The target is a surface-adhesin protein E-like domain-containing protein from an unclassified Nitrospira, possibly just one domain of it.

Target sequence: MNRRKSTQHCRKWLPACFSGFWSLAACLLLNSLSASAEWVAVEKDYLSQGLQTVYVDPDSIRREGDLVTMWQLIDFKWMQGNPRGSTRFLSTMTHKQFDCAEKRVRLLAFTEFSRGMGTGIPADGYVDRGNWMPVEPDSINQALWEVGCGKE

Starting minibinder sequence: MSEDEREVKRLIESLYQNYIPGSAYREIQRLYREAFAEGGGEEARRAAEELYELMEDVKKEAEKRKGKTRERVVKKLDRILELLERRMRR

All structures and binding outcomes here are computational predictions, and none has been measured.

## Candidate 1: positions 14, 26, 27 and 33

What happens when the binder takes S to D at position 14 in helix 1, along with R to F at 26, E to Y at 27 and R to K at 33 in helix 2?

Prediction: The candidate underperforms badly in silico, and the starting design remains the reference.

No reliable binding geometry emerges. In the reference, binder S14 hydrogen-bonds to target E136, R26 forms a salt bridge with target E112, and E27 hydrogen-bonds to target N82, while R33 only grazes target Y126. Aspartate could repel E136 and phenylalanine cannot form a salt bridge, but no single substitution can be blamed.

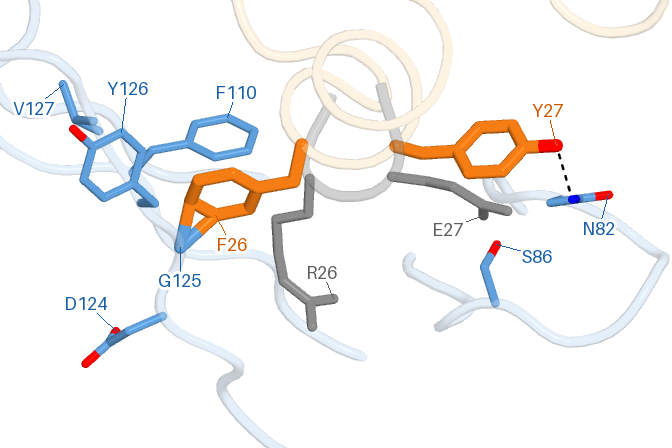
R to F at 26 and E to Y at 27, with old side chains in gray, new ones in orange, and target residues including N82, F110 and D124 in blue. These views use one predicted model apiece and draw its polar contacts as dashes; some don't hold up in repeat predictions, and the text doesn't count them.

## Candidate 2: position 24

How does the binder respond to A to G at position 24, in the loop before helix 2?

Prediction: Predicted affinity rises, and this candidate becomes the reference.

Binder A24 rested against target G81 and N82, whereas G24 only brushes G81, F89 and E112. Elsewhere, binder E13 gains a hydrogen bond to target N131 and R26 reaches target D124, although Y16 leaves target F110. Glycine's small size and flexible backbone may let the loop settle more comfortably against the target.

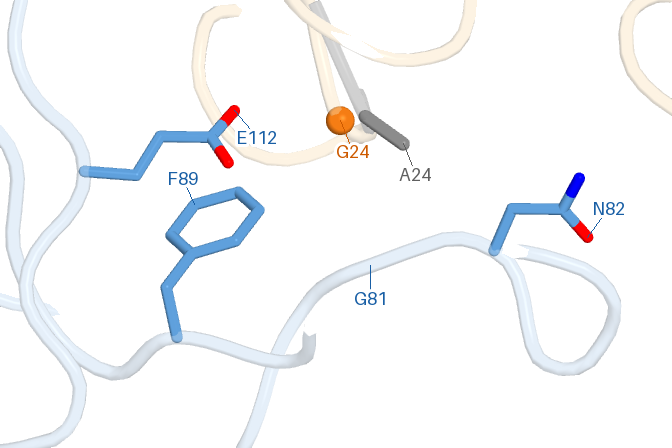
A to G at 24, beside target G81, N82, F89 and E112.

## Candidate 3: position 26

What follows from R to P at position 26, early in helix 2?

Prediction: This is a far poorer predicted binder, so the reference stands.

Binder R26 lay along target F110, E112 and A123 through G125, pairing with the charge of E112 and hydrogen-bonding to T87 and the D124 backbone. Proline keeps only its contact with F110 and E112. Its short, uncharged ring has no hydrogen-bond donor, which probably explains why new bonds elsewhere fail to compensate.

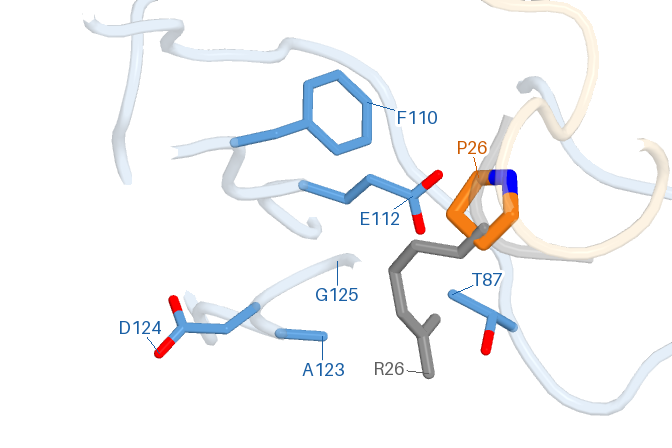
R to P at 26, with target T87, F110, E112 and A123 through G125.

## Candidate 4: position 65

Does R to Q at position 65, in the loop before helix 4, make a difference?

Prediction: Predicted affinity is essentially unchanged, and the reference is kept.

Binder R65 hydrogen-bonded to target S48, while glutamine finds no lasting partner. Meanwhile, binder R72 replaces Y19 in bonding to the target P137 backbone. The S48 bond appears dispensable, as exposed hydrogen bonds that compete with water often are.

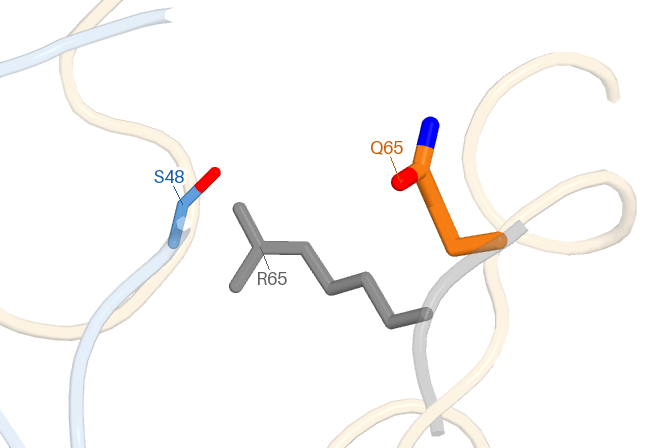
R to Q at 65, near target S48.

## Candidate 5: position 19

How does Y to R at position 19, at the end of helix 1, fare?

Prediction: It underperforms the reference by a wide margin in silico and is dropped.

Binder Y19 lay against target E136 and S139, hydrogen-bonding to E136 and the P137 backbone. With arginine, the binder has no dependable placement. A positive charge might seem suited to E136, but the site apparently prefers tyrosine's rigid ring and precisely placed hydroxyl.

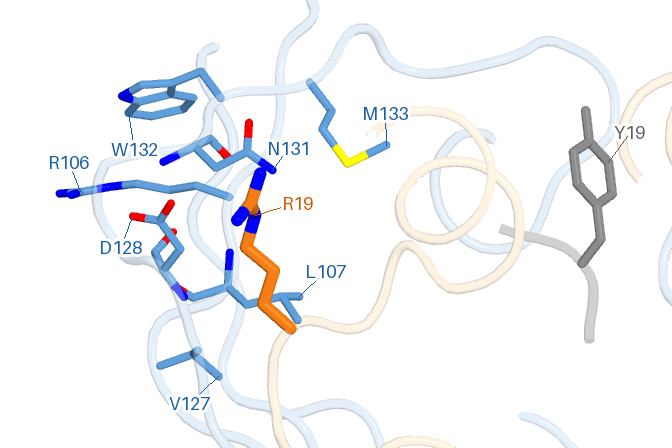
Y to R at 19, with the variant overlaid on the earlier design's pose and target residues including L107, D128 and M133.

## Candidate 6: positions 13, 17, 26 and 54

What comes of combining E to F at position 13 and Q to L at 17 in helix 1, R to K at 26 in helix 2, and L to E at 54 in helix 3?

Prediction: Predicted affinity falls sharply, leaving the reference in place.

Binder F13 trades a hydrogen bond to target N131 for contact with L107, N131 and M133. Binder L17 meets target M133, where Q17 met L107. Binder E54 adds a hydrogen bond to target N82 and a salt bridge with R84. However, K26 loses arginine's salt bridge with target E112 and its bonds to T87 and D124. Lysine's smaller charged tip may be a poor stand-in, though this combination cannot isolate its effect.

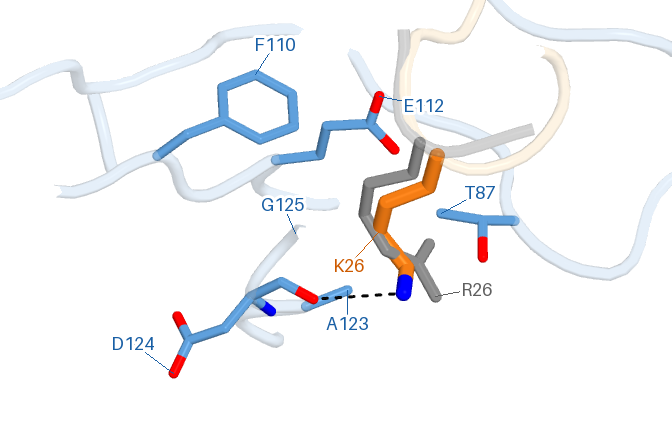
R to K at 26, with target T87, F110, E112 and A123 through G125.

## Candidate 7: position 54

What is the effect of L to R at position 54, in helix 3?

Prediction: The candidate outperforms the reference in silico and takes its place.

Binder R54 leans on target N82 just as leucine did, and binder R26 loses its hydrogen bond to target T87. These contacts do not explain the gain. Arginine may simply suit a polar, partly exposed spot better than leucine.

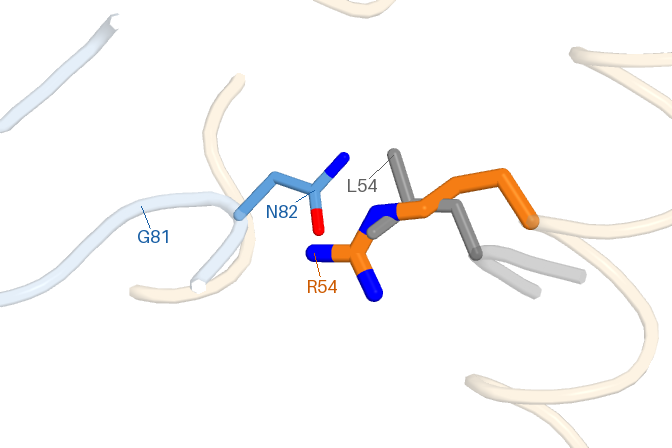
L to R at 54, next to target G81 and N82.

## Candidate 8: position 25

Where does Y to L at position 25, at the start of helix 2, lead?

Prediction: The result is a much poorer predicted binder, and the reference keeps Y25.

Both side chains touch target F110. Around them, binder E13 loses target N131 and M133, and P21 loses target F76, while Q17 picks up M133. Leucine preserves the local hydrophobic contact, so the cost may come from how the neighboring residues adjust in this particular sequence.

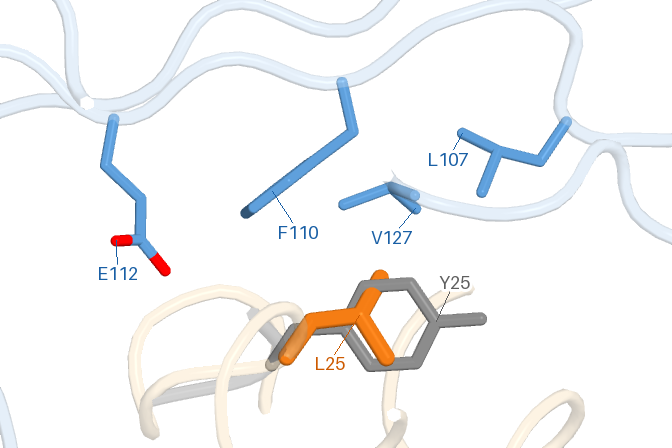
Y to L at 25, among target L107, F110, E112 and V127.

## Candidate 9: position 73

Does V to L at position 73, in helix 4, matter?

Prediction: Predicted affinity drops steeply, and the substitution is discarded.

Neither side chain has a stable contact with the target. Yet binder Y19 and G22 lose their hydrogen bonds to the backbone of target P137 and G81, respectively, and R33 leaves target Y126. The effect looks indirect: the larger leucine may disturb how the binder's helices fit together.

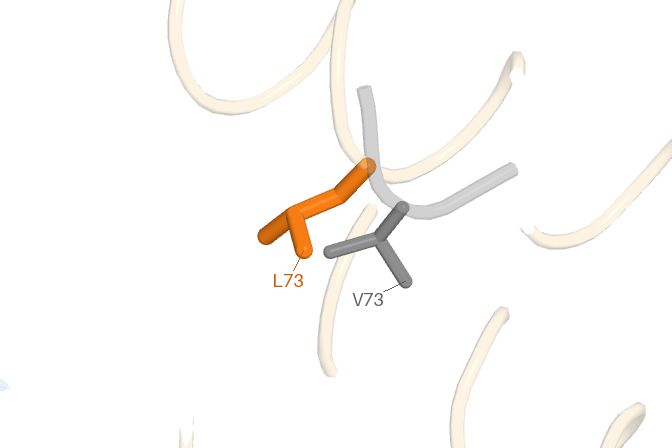
V to L at 73, with no target residue close enough to draw.

## Candidate 10: position 13

What does E to S at position 13, in helix 1, do?

Prediction: The candidate performs on a par with the reference in silico and is not carried forward.

Binder E13 touched target L107 and M133 and hydrogen-bonded to N131. The shorter serine only skims these residues, while binder R26 regains its bond to target T87. The glutamate's contacts seem to contribute little overall.

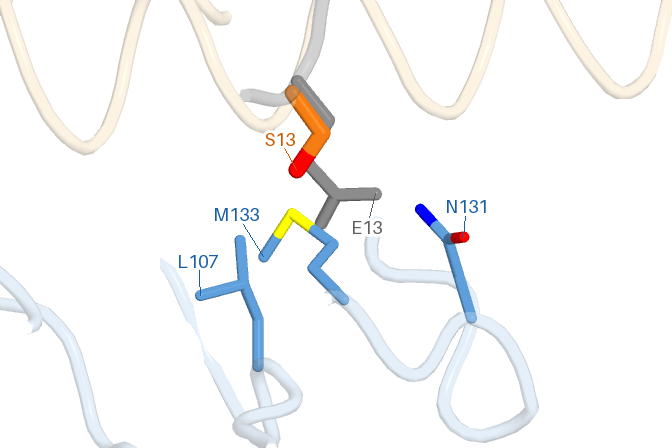
E to S at 13, facing target L107, N131 and M133.

## Candidate 11: position 26

How does the binder fare with R to H at position 26?

Prediction: It becomes a far poorer predicted binder, so the reference retains R26.

Histidine touches target F110, E112 and G125, but lacks arginine's salt bridge with E112 and hydrogen bond to the D124 backbone. Binder G22 also loses its backbone bond to target G81. Shorter and mostly neutral, histidine probably cannot span this acidic patch.

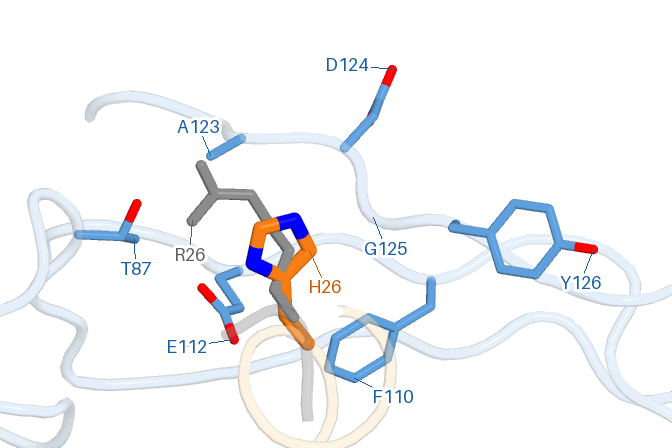
R to H at 26, with target residues including F110, E112, D124 and G125.

## Candidate 12: position 72

What about R to Y at position 72, in helix 4?

Prediction: Predicted affinity falls a long way, and the reference is unchanged.

Tyrosine keeps the contact with target P137 but gives up the salt bridge with D138. Farther away, binder R26 loses its salt bridge with target E112, and E27 separates from target N82. A positive charge near D138 may help seat the whole binder.

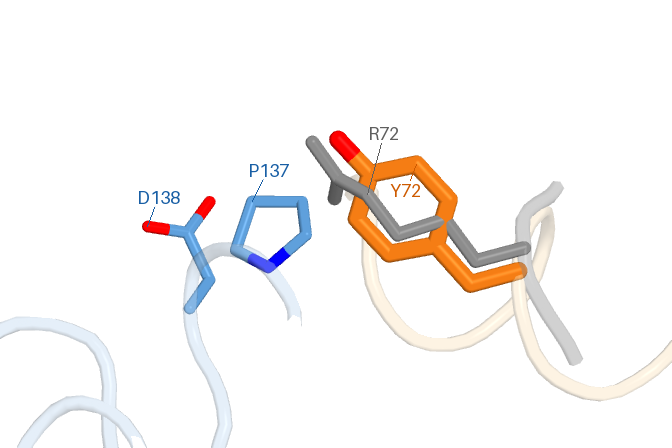
R to Y at 72, beside target P137 and D138.

## Candidate 13: positions 10, 13, 16 and 25

What results from R to E at position 10, E to S at 13 and Y to F at 16 in helix 1, together with Y to L at 25 in helix 2?

Prediction: This combination is a better predicted binder and becomes the reference.

Binder E10 and F16 make no persistent target contact, S13 only brushes target M133, and L25 still meets target F110. Binder Q17 gains target M133, R26 gains V127, and Q29 bonds to the D128 backbone. In exchange, binder K9 loses its salt bridge with target D128, and Y19 its bond to P137.

Alone, the substitution at 13 was neutral and the one at 25 was very costly. Leucine's effect therefore seems to depend on its surroundings, perhaps including F16, but no one substitution can claim the gain.

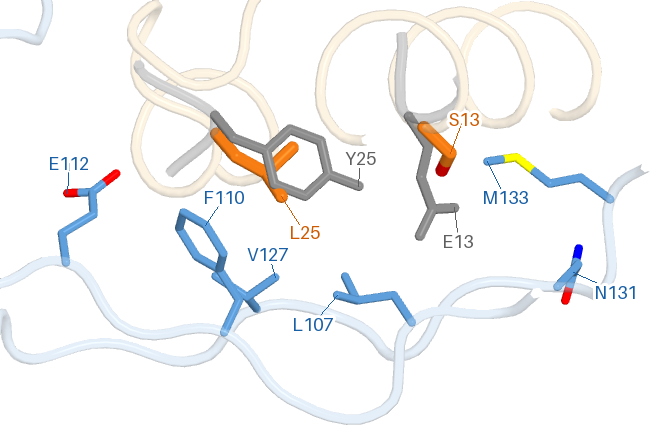
Y to L at 25 and E to S at 13, with target residues including L107, F110, V127 and M133.

## Candidate 14: position 26

What happens with R to E at position 26?

Prediction: The candidate underperforms heavily in silico and is set aside.

In this reference, binder R26 stretches along target A123, D124, G125 and V127 and bonds to the D124 backbone. Glutamate merely grazes G125 and Y126, and binder L25 loses target F110. A negative side chain cannot donate that hydrogen bond and is probably repelled by target E112 and D124.

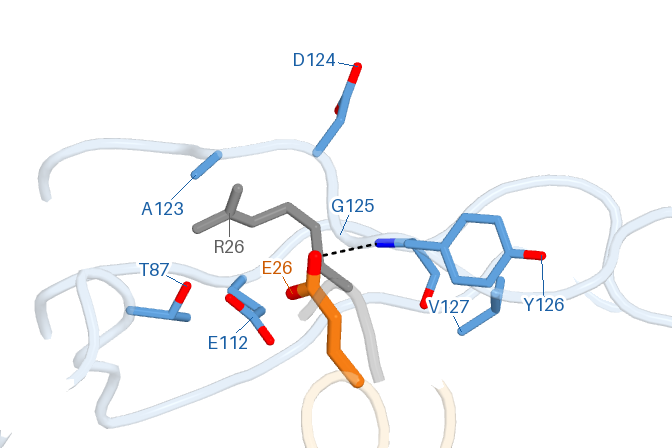
R to E at 26, with target T87, E112 and A123 through V127.

## Candidate 15: position 68

How does K to F at position 68, in the loop before helix 4, compare?

Prediction: Predicted affinity is much lower, so K68 stays in the reference.

Binder K68 lay against target Y46 and formed a salt bridge with D138. Phenylalanine still touches D138 but loses both the charge pairing and Y46. As at position 72, an aromatic ring seems a poor replacement for a positive charge beside this aspartate.

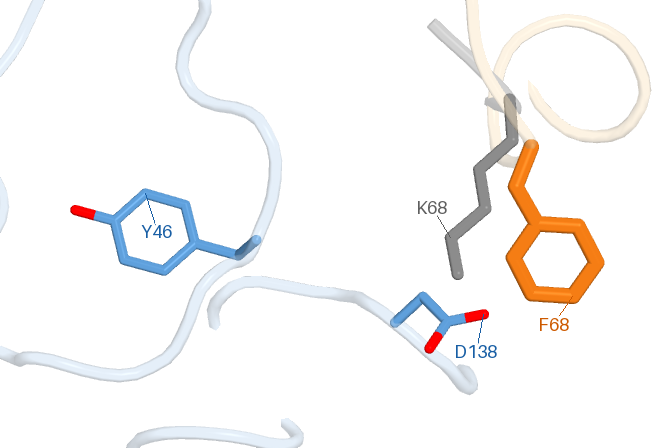
K to F at 68, near target Y46 and D138.

## Candidate 16: positions 18, 19, 21 and 76

What is the outcome of N to Y at position 18 and Y to R at 19 in helix 1, P to A at 21 in the following loop, and K to N at 76 in helix 4?

Prediction: This is a far poorer predicted binder, and the reference holds.

The binder shifts on the target. Binder Y18 loses asparagine's hydrogen bonds to target S139 and N141, bonding to the P137 backbone instead. Binder R19 leaves target E136 for the largely hydrophobic patch of Q52, I74, F76 and I140, which P21 filled and A21 vacates. Binder N76 lacks lysine's salt bridge with target E136. Arginine at 19 was already damaging alone, but the other substitutions may add to the loss.

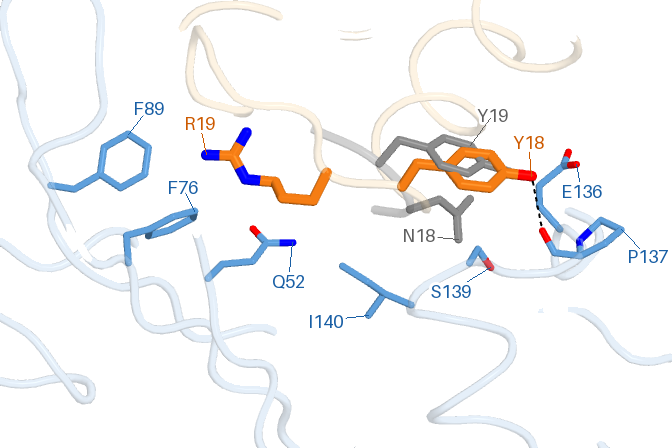
N to Y at 18 and Y to R at 19, with target residues including F76, E136, S139 and I140.

## What the target wants

Candidate 13 is the best design overall and a far better predicted binder than the start. It carries A to G at 24, L to R at 54, and the joint substitutions at 10, 13, 16 and 25.

Final sequence: MSEDEREVKELISSLFQNYIPGSGLREIQRLYREAFAEGGGEEARRAAEELYERMEDVKKEAEKRKGKTRERVVKKLDRILELLERRMRR

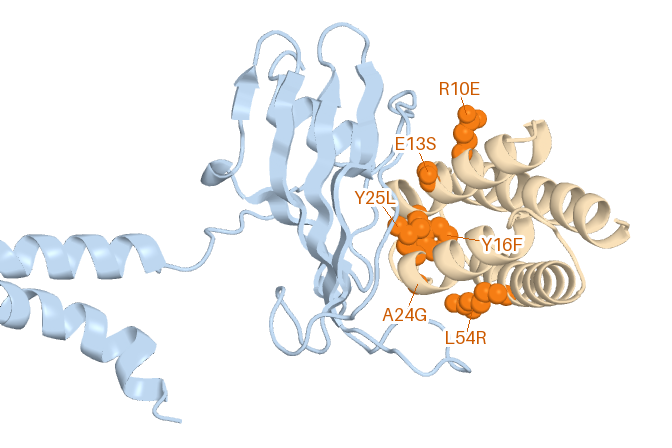
The whole final complex, with the target in pale blue, the binder in pale orange, and side chains that differ from the start as orange spheres.

The predictions favor arginine at binder position 26, reaching along target A123 through V127. Its E112 salt bridge is absent from the final model, so length and hydrogen bonding probably matter as well as charge. They also favor tyrosine at binder 19, bonded to target E136, and positive side chains at binder 68 and 72, beside target P137 and D138.

Near the target's G81 and N82 loop, glycine at binder 24 and arginine at 54 are preferred. The final model also uses polar S14, Q17 and N18 against target E136, S139 and N141, a compact P21 in the hydrophobic patch, and L25 on target F110. Binder R33, D57 and K76 pair with target D128, R84 and E136, respectively. These roles were not all tested separately.

Binder positions 13 and 65 tolerate the neutral polar replacements tried. The predictions argue against replacing R26, putting arginine at 19, placing aromatic rings at 68 or 72, enlarging V73 to leucine, or introducing leucine at 25 without its accompanying substitutions.